# A minibinder on the helical face of a hemerythrin-like protein

Target sequence: MGFLHQLREEQAAIRERLDALERGLAAFHAADHPDARALHDDTLALVQALLPHHVHETQALARCLAAHEGNGRAEALRRAAERVLECGQALLEQLEDIEEDIVIPRDRLPTLGERFITVTREQLRREEQELLDAAEDTLSAGEWRRLAKSHTGATADRG

Starting binder: MSKEKEVEKLKKLIEILEENKDKLSEEELRIVRIYKLVLDRLYRMKEKGEIDDNEFFARSIKIFRYLLQFEISEEFREWWERYFR

Folding the sequences together gives this model.
């Protein structure tokens, strides 16, 4: 099942990026002369990966599943994705401020970073344990083929 | 160059989405704003010489492909098809 496998690979890659961000935040906090640029770039890359995964791909799957169970799951996942994106936006804006030498409270960046990482890990867990399991149990082969075709045209590796 | 022209098209898309913000839900508008934040950062990296035009284009084009999935209006879809053919 190609589409489901692709989603699981994306989730694993996102988890690796979250682990790296967590280490980067700890190193930034411990450094005598912290440099926000690398942390900003890591956060940027992570947000670039999260947007299509949470907003487009998992929502397409949840909408397909809604034909069998109603829209409740799709709406819940949309709200949770919004919280993830709000936290990511706040972290990116704070990193921008730091690079522009705006003075901020010392605990602000670790607080925003932990919040972003926490909500994102929770969303991935919900996807794996609730969305993907339900879809695997419910969707027909035809529905999986339609998702793969639509997803490939919208988000496939195009060069 | 062709790639500088493509960068200009990408910037124009964000302007069009912002000009049509009243046709977007709050959730859609937040997503557009986050993509804009990412693109603005990539553009500043290019202007500082930290990435070149090819790298900027490569990283930016995936973002715009996802932005195109927003259905704002028939007029926007027609404009996009003419502009980005």

The target is a hemerythrin-like domain-containing protein from Arhodomonas sp. KWT, and the binder is an 85-residue minibinder. Binder helix 2 lies along a hydrophobic strip formed by target L44, L51, V55, L85 and L92, beside an acidic rim of E82, E86, E96 and E99. Binder helix 3 covers target Q48, P52 and H56.

All structures and binding effects here are computed, not measured. Each round makes its substitutions in the best design so far and is compared with it.

## Along the hydrophobic strip

Round 1 combines R30K, I31L and Y66V. Binder R30 forms salt bridges with target E82 and E86, I31 rests on target V55, and Y66 covers target P52 and H56. The new binder should bind about as avidly as the starting design, which stays in place. K30 and L31 keep the old partners, as conservative replacements often do, while V66 trades target H56 for V55.

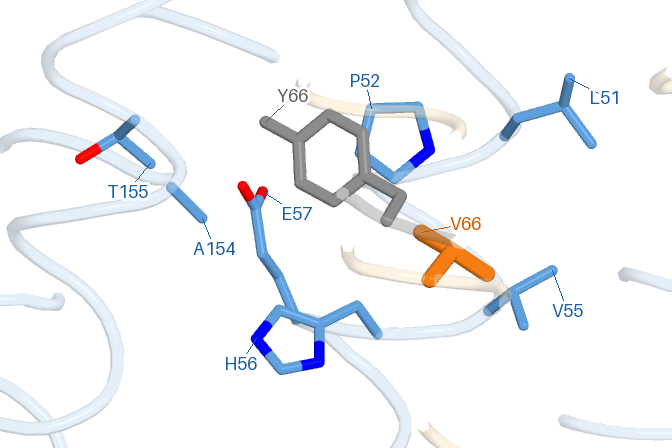
Y66V near target P52, V55 and H56, with the old side chain gray, the new one orange and target residues blue. Each close-up shows one of several predicted models, with close polar atoms joined by dashes; a bond that most other predictions lack is treated as absent in the text.

Round 2 makes I34N and L37Y, where the isoleucine touches target L51 and L85 and the leucine touches target L92. This variant probably binds more strongly, by prediction, and both substitutions carry forward. Binder N34 stays against target L51 and hydrogen-bonds to target Q89, while Y37 lies on that glutamine and bonds to its backbone. Satisfying polar groups at the strip's edge may explain the gain, though neither substitution is tested alone.

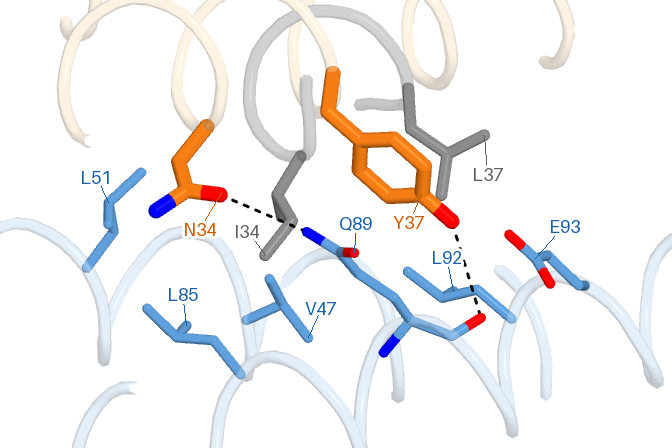
I34N and L37Y among target L51, L85, Q89 and L92.

## The flanks at target H56 and E96

Round 3 pairs Y35I with R44N. Binder Y35 sits against target L51 and H56, hydrogen-bonding to the histidine, and R44 forms a salt bridge with target E96. In silico, the pair should lower affinity sharply. No reliable pose emerges, so I can only infer that the shorter side chains fail to replace the ring and the charge.

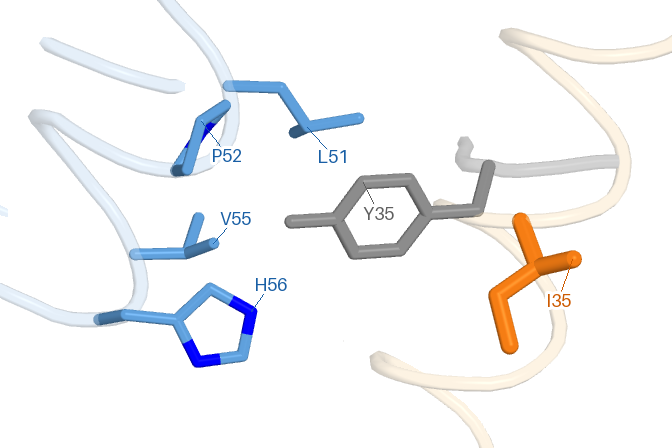
Y35I laid onto the earlier pose, near target L51 and H56.

Round 4 tries Y35F, Y37I and Y66N. These tyrosines meet target L51 and H56, Q89, and P52 and A154, respectively. The variant is predicted to lose much of its affinity. Its placement is uncertain; removing the hydrogen-bonding groups at binder positions 35 and 37 is one possible cause.

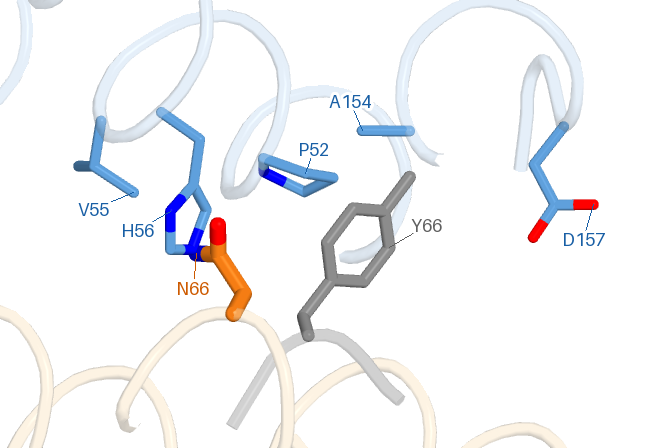
Y66N laid onto the earlier pose, near target P52, H56 and A154.

Round 5 makes L42M and R44W, replacing a leucine that touches target L44 and the arginine paired with target E96. Modelled with the target, the variant appears to be a far weaker binder. It has no dependable pose, perhaps because tryptophan brings bulk but no positive charge to the acidic rim.

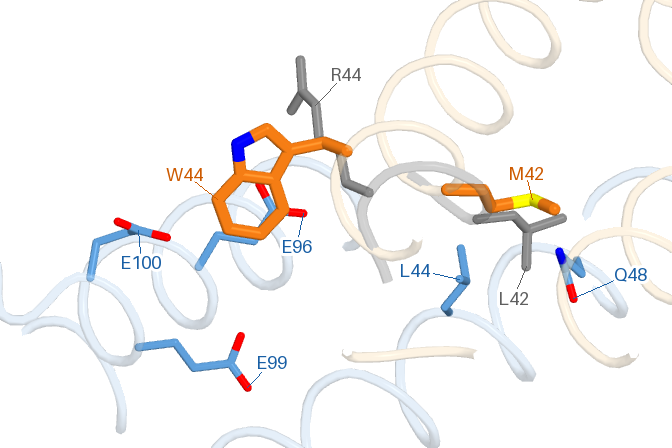
R44W and L42M near target L44, Q48 and E96.

Round 6 combines E26P and Y66I. Binder E26 has no steady partner, while Y66 lies on target P52 and A154. According to the prediction, this variant binds far worse than the best design so far. The complex is too uncertain to show why, or which substitution is responsible.

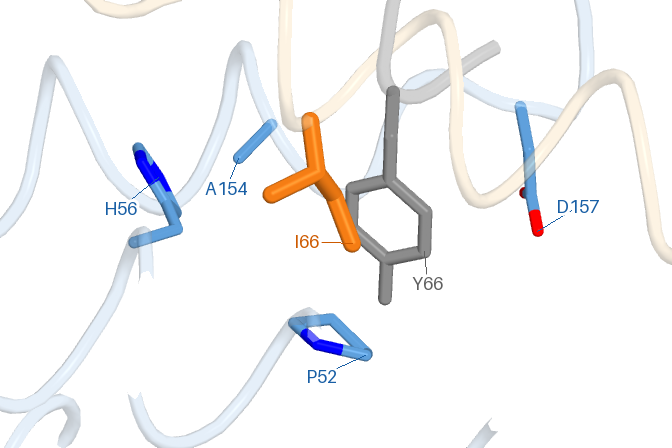
Y66I beside target P52, H56 and A154.

## Around target L44 and Q48

Round 7 makes E27S and R59K. Binder E27 only grazes target Q59, R63 and R78. Binder R59 pairs with target D41, rests on A45 and hydrogen-bonds to Q48. This binder should bind much less avidly than the best design so far. Its contacts cannot be trusted, but since lysine keeps the charge, arginine's reach and hydrogen-bonding geometry may matter.

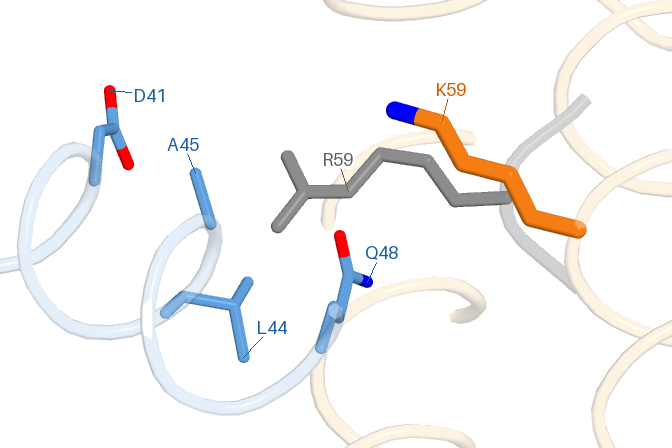
R59K near target D41, A45 and Q48.

Round 8 alters the same two residues with E27V and R59E, and adds Y37R at the tyrosine lying on target Q89. The computed variant probably binds far less strongly. No convincing pose appears. A glutamate facing target D41 could be repelled, and losing the ring at binder position 37 may add to the cost.

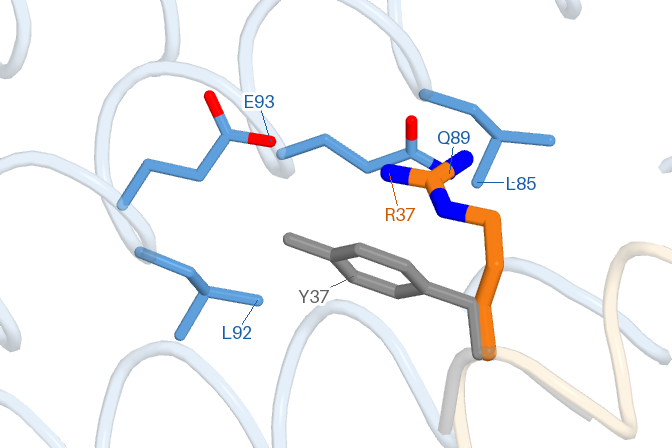
Y37R laid onto the earlier pose, near target Q89, L92 and E93.

Round 9 brings Y35G, R41T and L42I. Binder Y35 covers target L51 and H56, R41 reaches target L44, L92 and E96, and L42 touches target L44. In silico, these substitutions should lower affinity greatly. The model cannot place the binder with confidence. Glycine removes a packing surface, and all three newcomers suit a helix less well, which may unsettle helix 2.

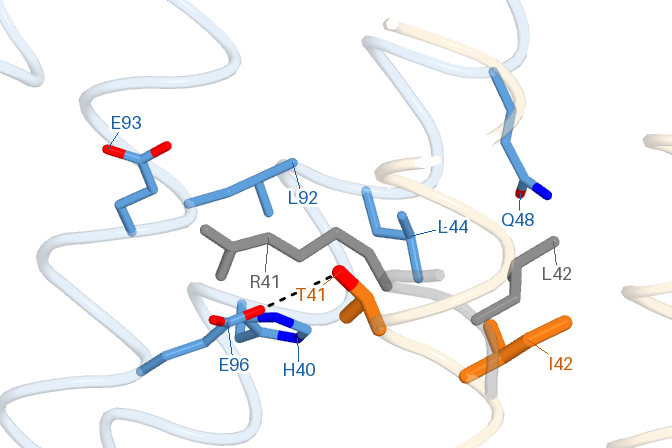
R41T and L42I near target L44, L92 and E96.

Round 10 tries Y35F, V38E and R44Y, at residues contacting target L51 and H56, Q48, and E96, respectively. The variant is expected to lose a great deal of affinity. With no reliable structure, I suspect the cost of putting a carboxylate against the hydrophobic strip while removing a salt bridge.

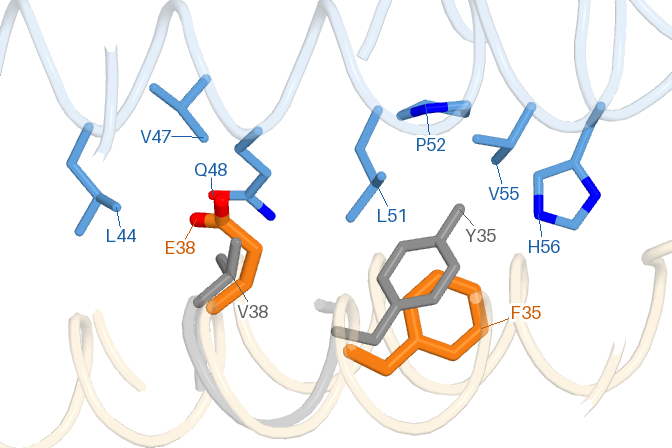
V38E and Y35F laid onto the earlier pose, near target L44, Q48, L51 and H56.

Round 11 combines Y35W, E50Q and R59N. Binder Y35 meets target L51 and H56, the loop residue E50 touches target R37 near E99, and R59 engages target D41, A45 and Q48. Modelled in complex, this variant seems a much weaker binder. Its pose is unresolved; tryptophan may fit poorly, or asparagine may fall short of the arginine's partners.

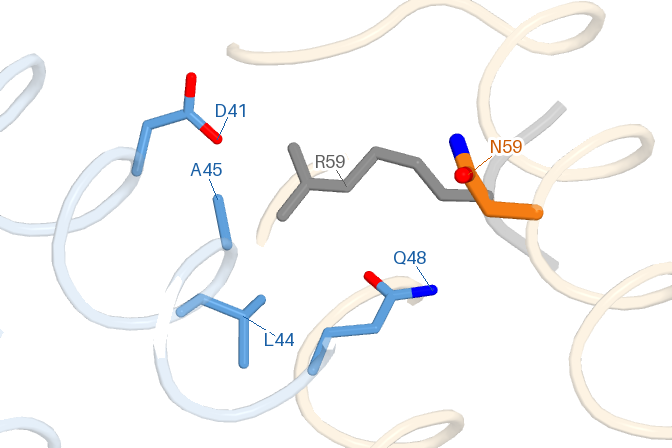
R59N laid onto the earlier pose, near target D41, A45 and Q48.

## From target R78 along the acidic rim

Round 12 makes E27F, R30Q and K62E. Binder E27 skims target Q59, R63 and R78, R30 pairs with target E82 close to the like-charged R78, and K62 brushes target Q48, D157 and G159. According to the prediction, the variant binds better, and all three substitutions carry forward.

Binder F27 now nestles against target V55, R78, A81 and E82, Q30 lies on target L85 and E86, and E62 hardly makes contact. Binder Y37 gains a hydrogen bond to target H40, although R41 lets go of target L92 and E96. The added packing plausibly outweighs the lost salt bridges.

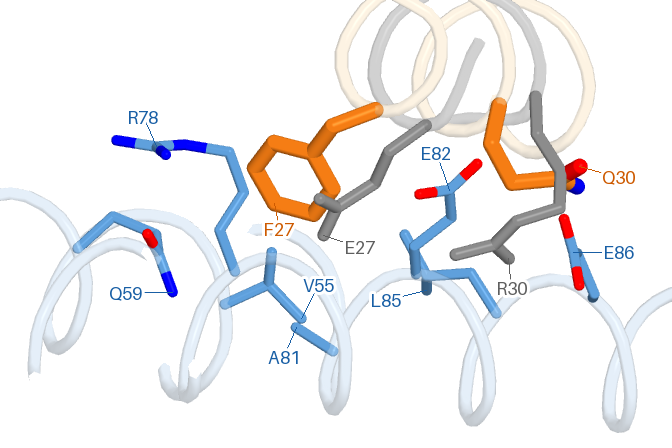
E27F and R30Q near target V55, R78, E82 and L85, with the old binder laid onto the new pose.

Round 13 tries F27L, Y37R and R44E. Binder F27 holds the patch just described, Y37 spans target H40, L44, Q89, L92 and E96, and R44 pairs with target E96. The resulting binder should bind far less avidly than the best design so far. Binder L27 no longer reaches target V55, and E44 has no steady partner. The new arginine forms salt bridges with target E93 and E96 but loses H40 and L44. New charge pairs apparently do not repay the lost packing and an acid placed by the acidic rim.

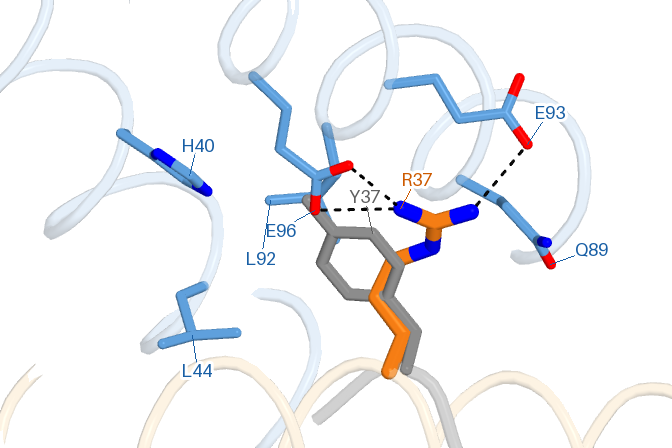
Y37R among target H40, Q89, L92, E93 and E96.

Round 14 replaces the same two rings through F27R and Y37K, and adds I31Y where isoleucine touches target V55. By prediction, this variant probably binds much less strongly. No trustworthy pose results. Flexible cations may be poor stand-ins for the rings, and tyrosine may crowd binder position 31.

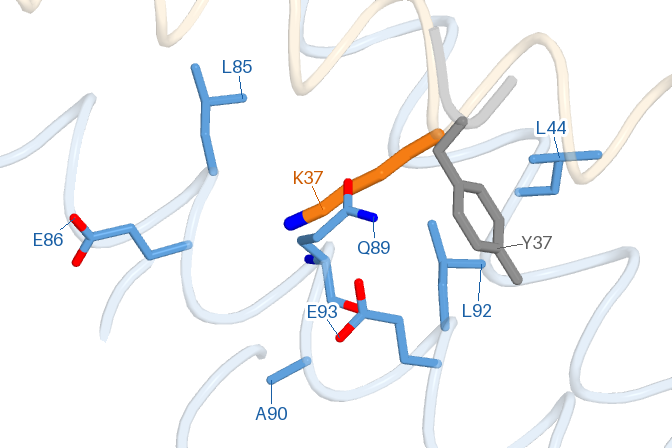
Y37K laid onto the earlier pose, near target Q89, L92 and E93.

## From target Q48 to H56

Round 15 combines E26P, V38I and F70L. Binder E26 sits near the like-charged target E82, V38 touches target L44 and Q48, and F70 rests on target H56. In silico, the substitutions should raise affinity, and all are kept.

Binder I38 retains the valine's partners, while P26 and L70 make only glancing contact. Binder I31 picks up target L51 and N34 regains its bond to target Q89, though Y35 loses its bond to target H56. Fuller packing or relief of repulsion could explain the gain. E26P also appears in round 6, so its presence alone does not decide the outcome.

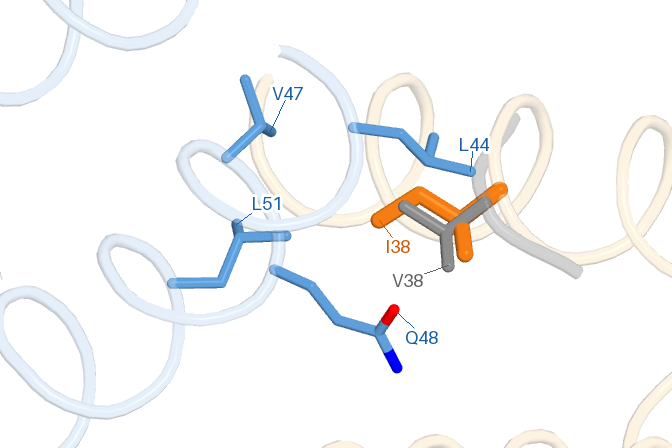
V38I against target L44, V47, Q48 and L51.

Round 16 makes L42F, Y66V and W79L. Binder Y66 covers target P52 and H56, while L42 and the helix 4 residue W79 have no steady partners at this stage. The variant is predicted to gain affinity, and all three carry forward. Binder F42 reaches target Q48, V66 sits on target P52 and V55, and L79 still lacks a steady contact. Binder R41 and Q69 gain hydrogen bonds to target H40 and Q59, respectively, while R59 loses one to target Q48. The larger ring may fill a gap, but its contribution is not isolated.

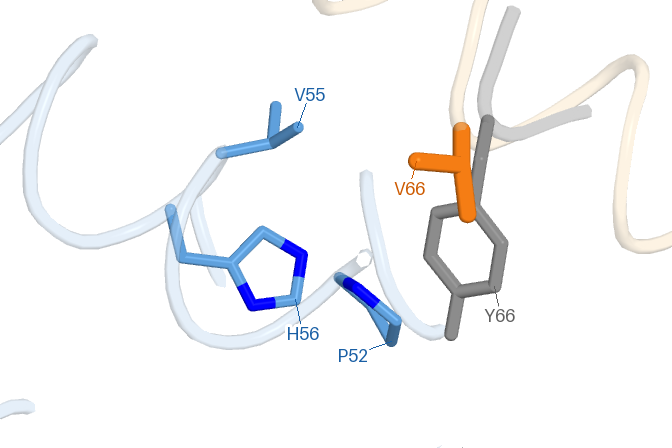
Y66V beside target P52, V55 and H56.

## The interface as a whole

The round 16 design is the best overall, with a confidently modelled interface and far better predicted binding than the start. It carries E26P, E27F, R30Q, I34N, L37Y, V38I, L42F, K62E, Y66V, F70L and W79L.

Final binder: MSKEKEVEKLKKLIEILEENKDKLSPFELQIVRNYKYILDRFYRMKEKGEIDDNEFFARSIEIFRVLLQLEISEEFRELWERYFR

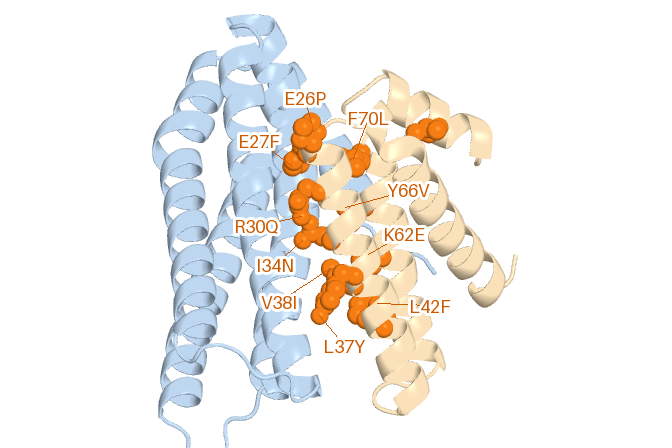
The final complex, with the target pale blue, the binder pale orange and side chains that differ from the start as orange spheres.

The predictions favor a binder whose helix 2 carries the interface with two well-spaced rings: phenylalanine at 27 against target R78, A81 and E82, and tyrosine at 37 among target H40, Q89, L92 and E96. Hydrophobic side chains at binder 31, 35, 38 and 42 cover target L51, L44 and Q48, and neutral amides at 30 and 34 suit the strip's edge. Arginines at binder 41 and 44 meet the acidic end around target E96, while the aliphatic V66 and L70 suffice near target V55.

The predictions disfavor trading those two rings for positive charges, even beside an acidic rim, or placing acids at binder 38, 44 or 59. Every variant replacing binder Y35, R44 or R59 is predicted to bind far worse, so these are best left alone, although R59 is not among the final contacts. Because the substitutions always come in groups, each of these preferences remains an inference.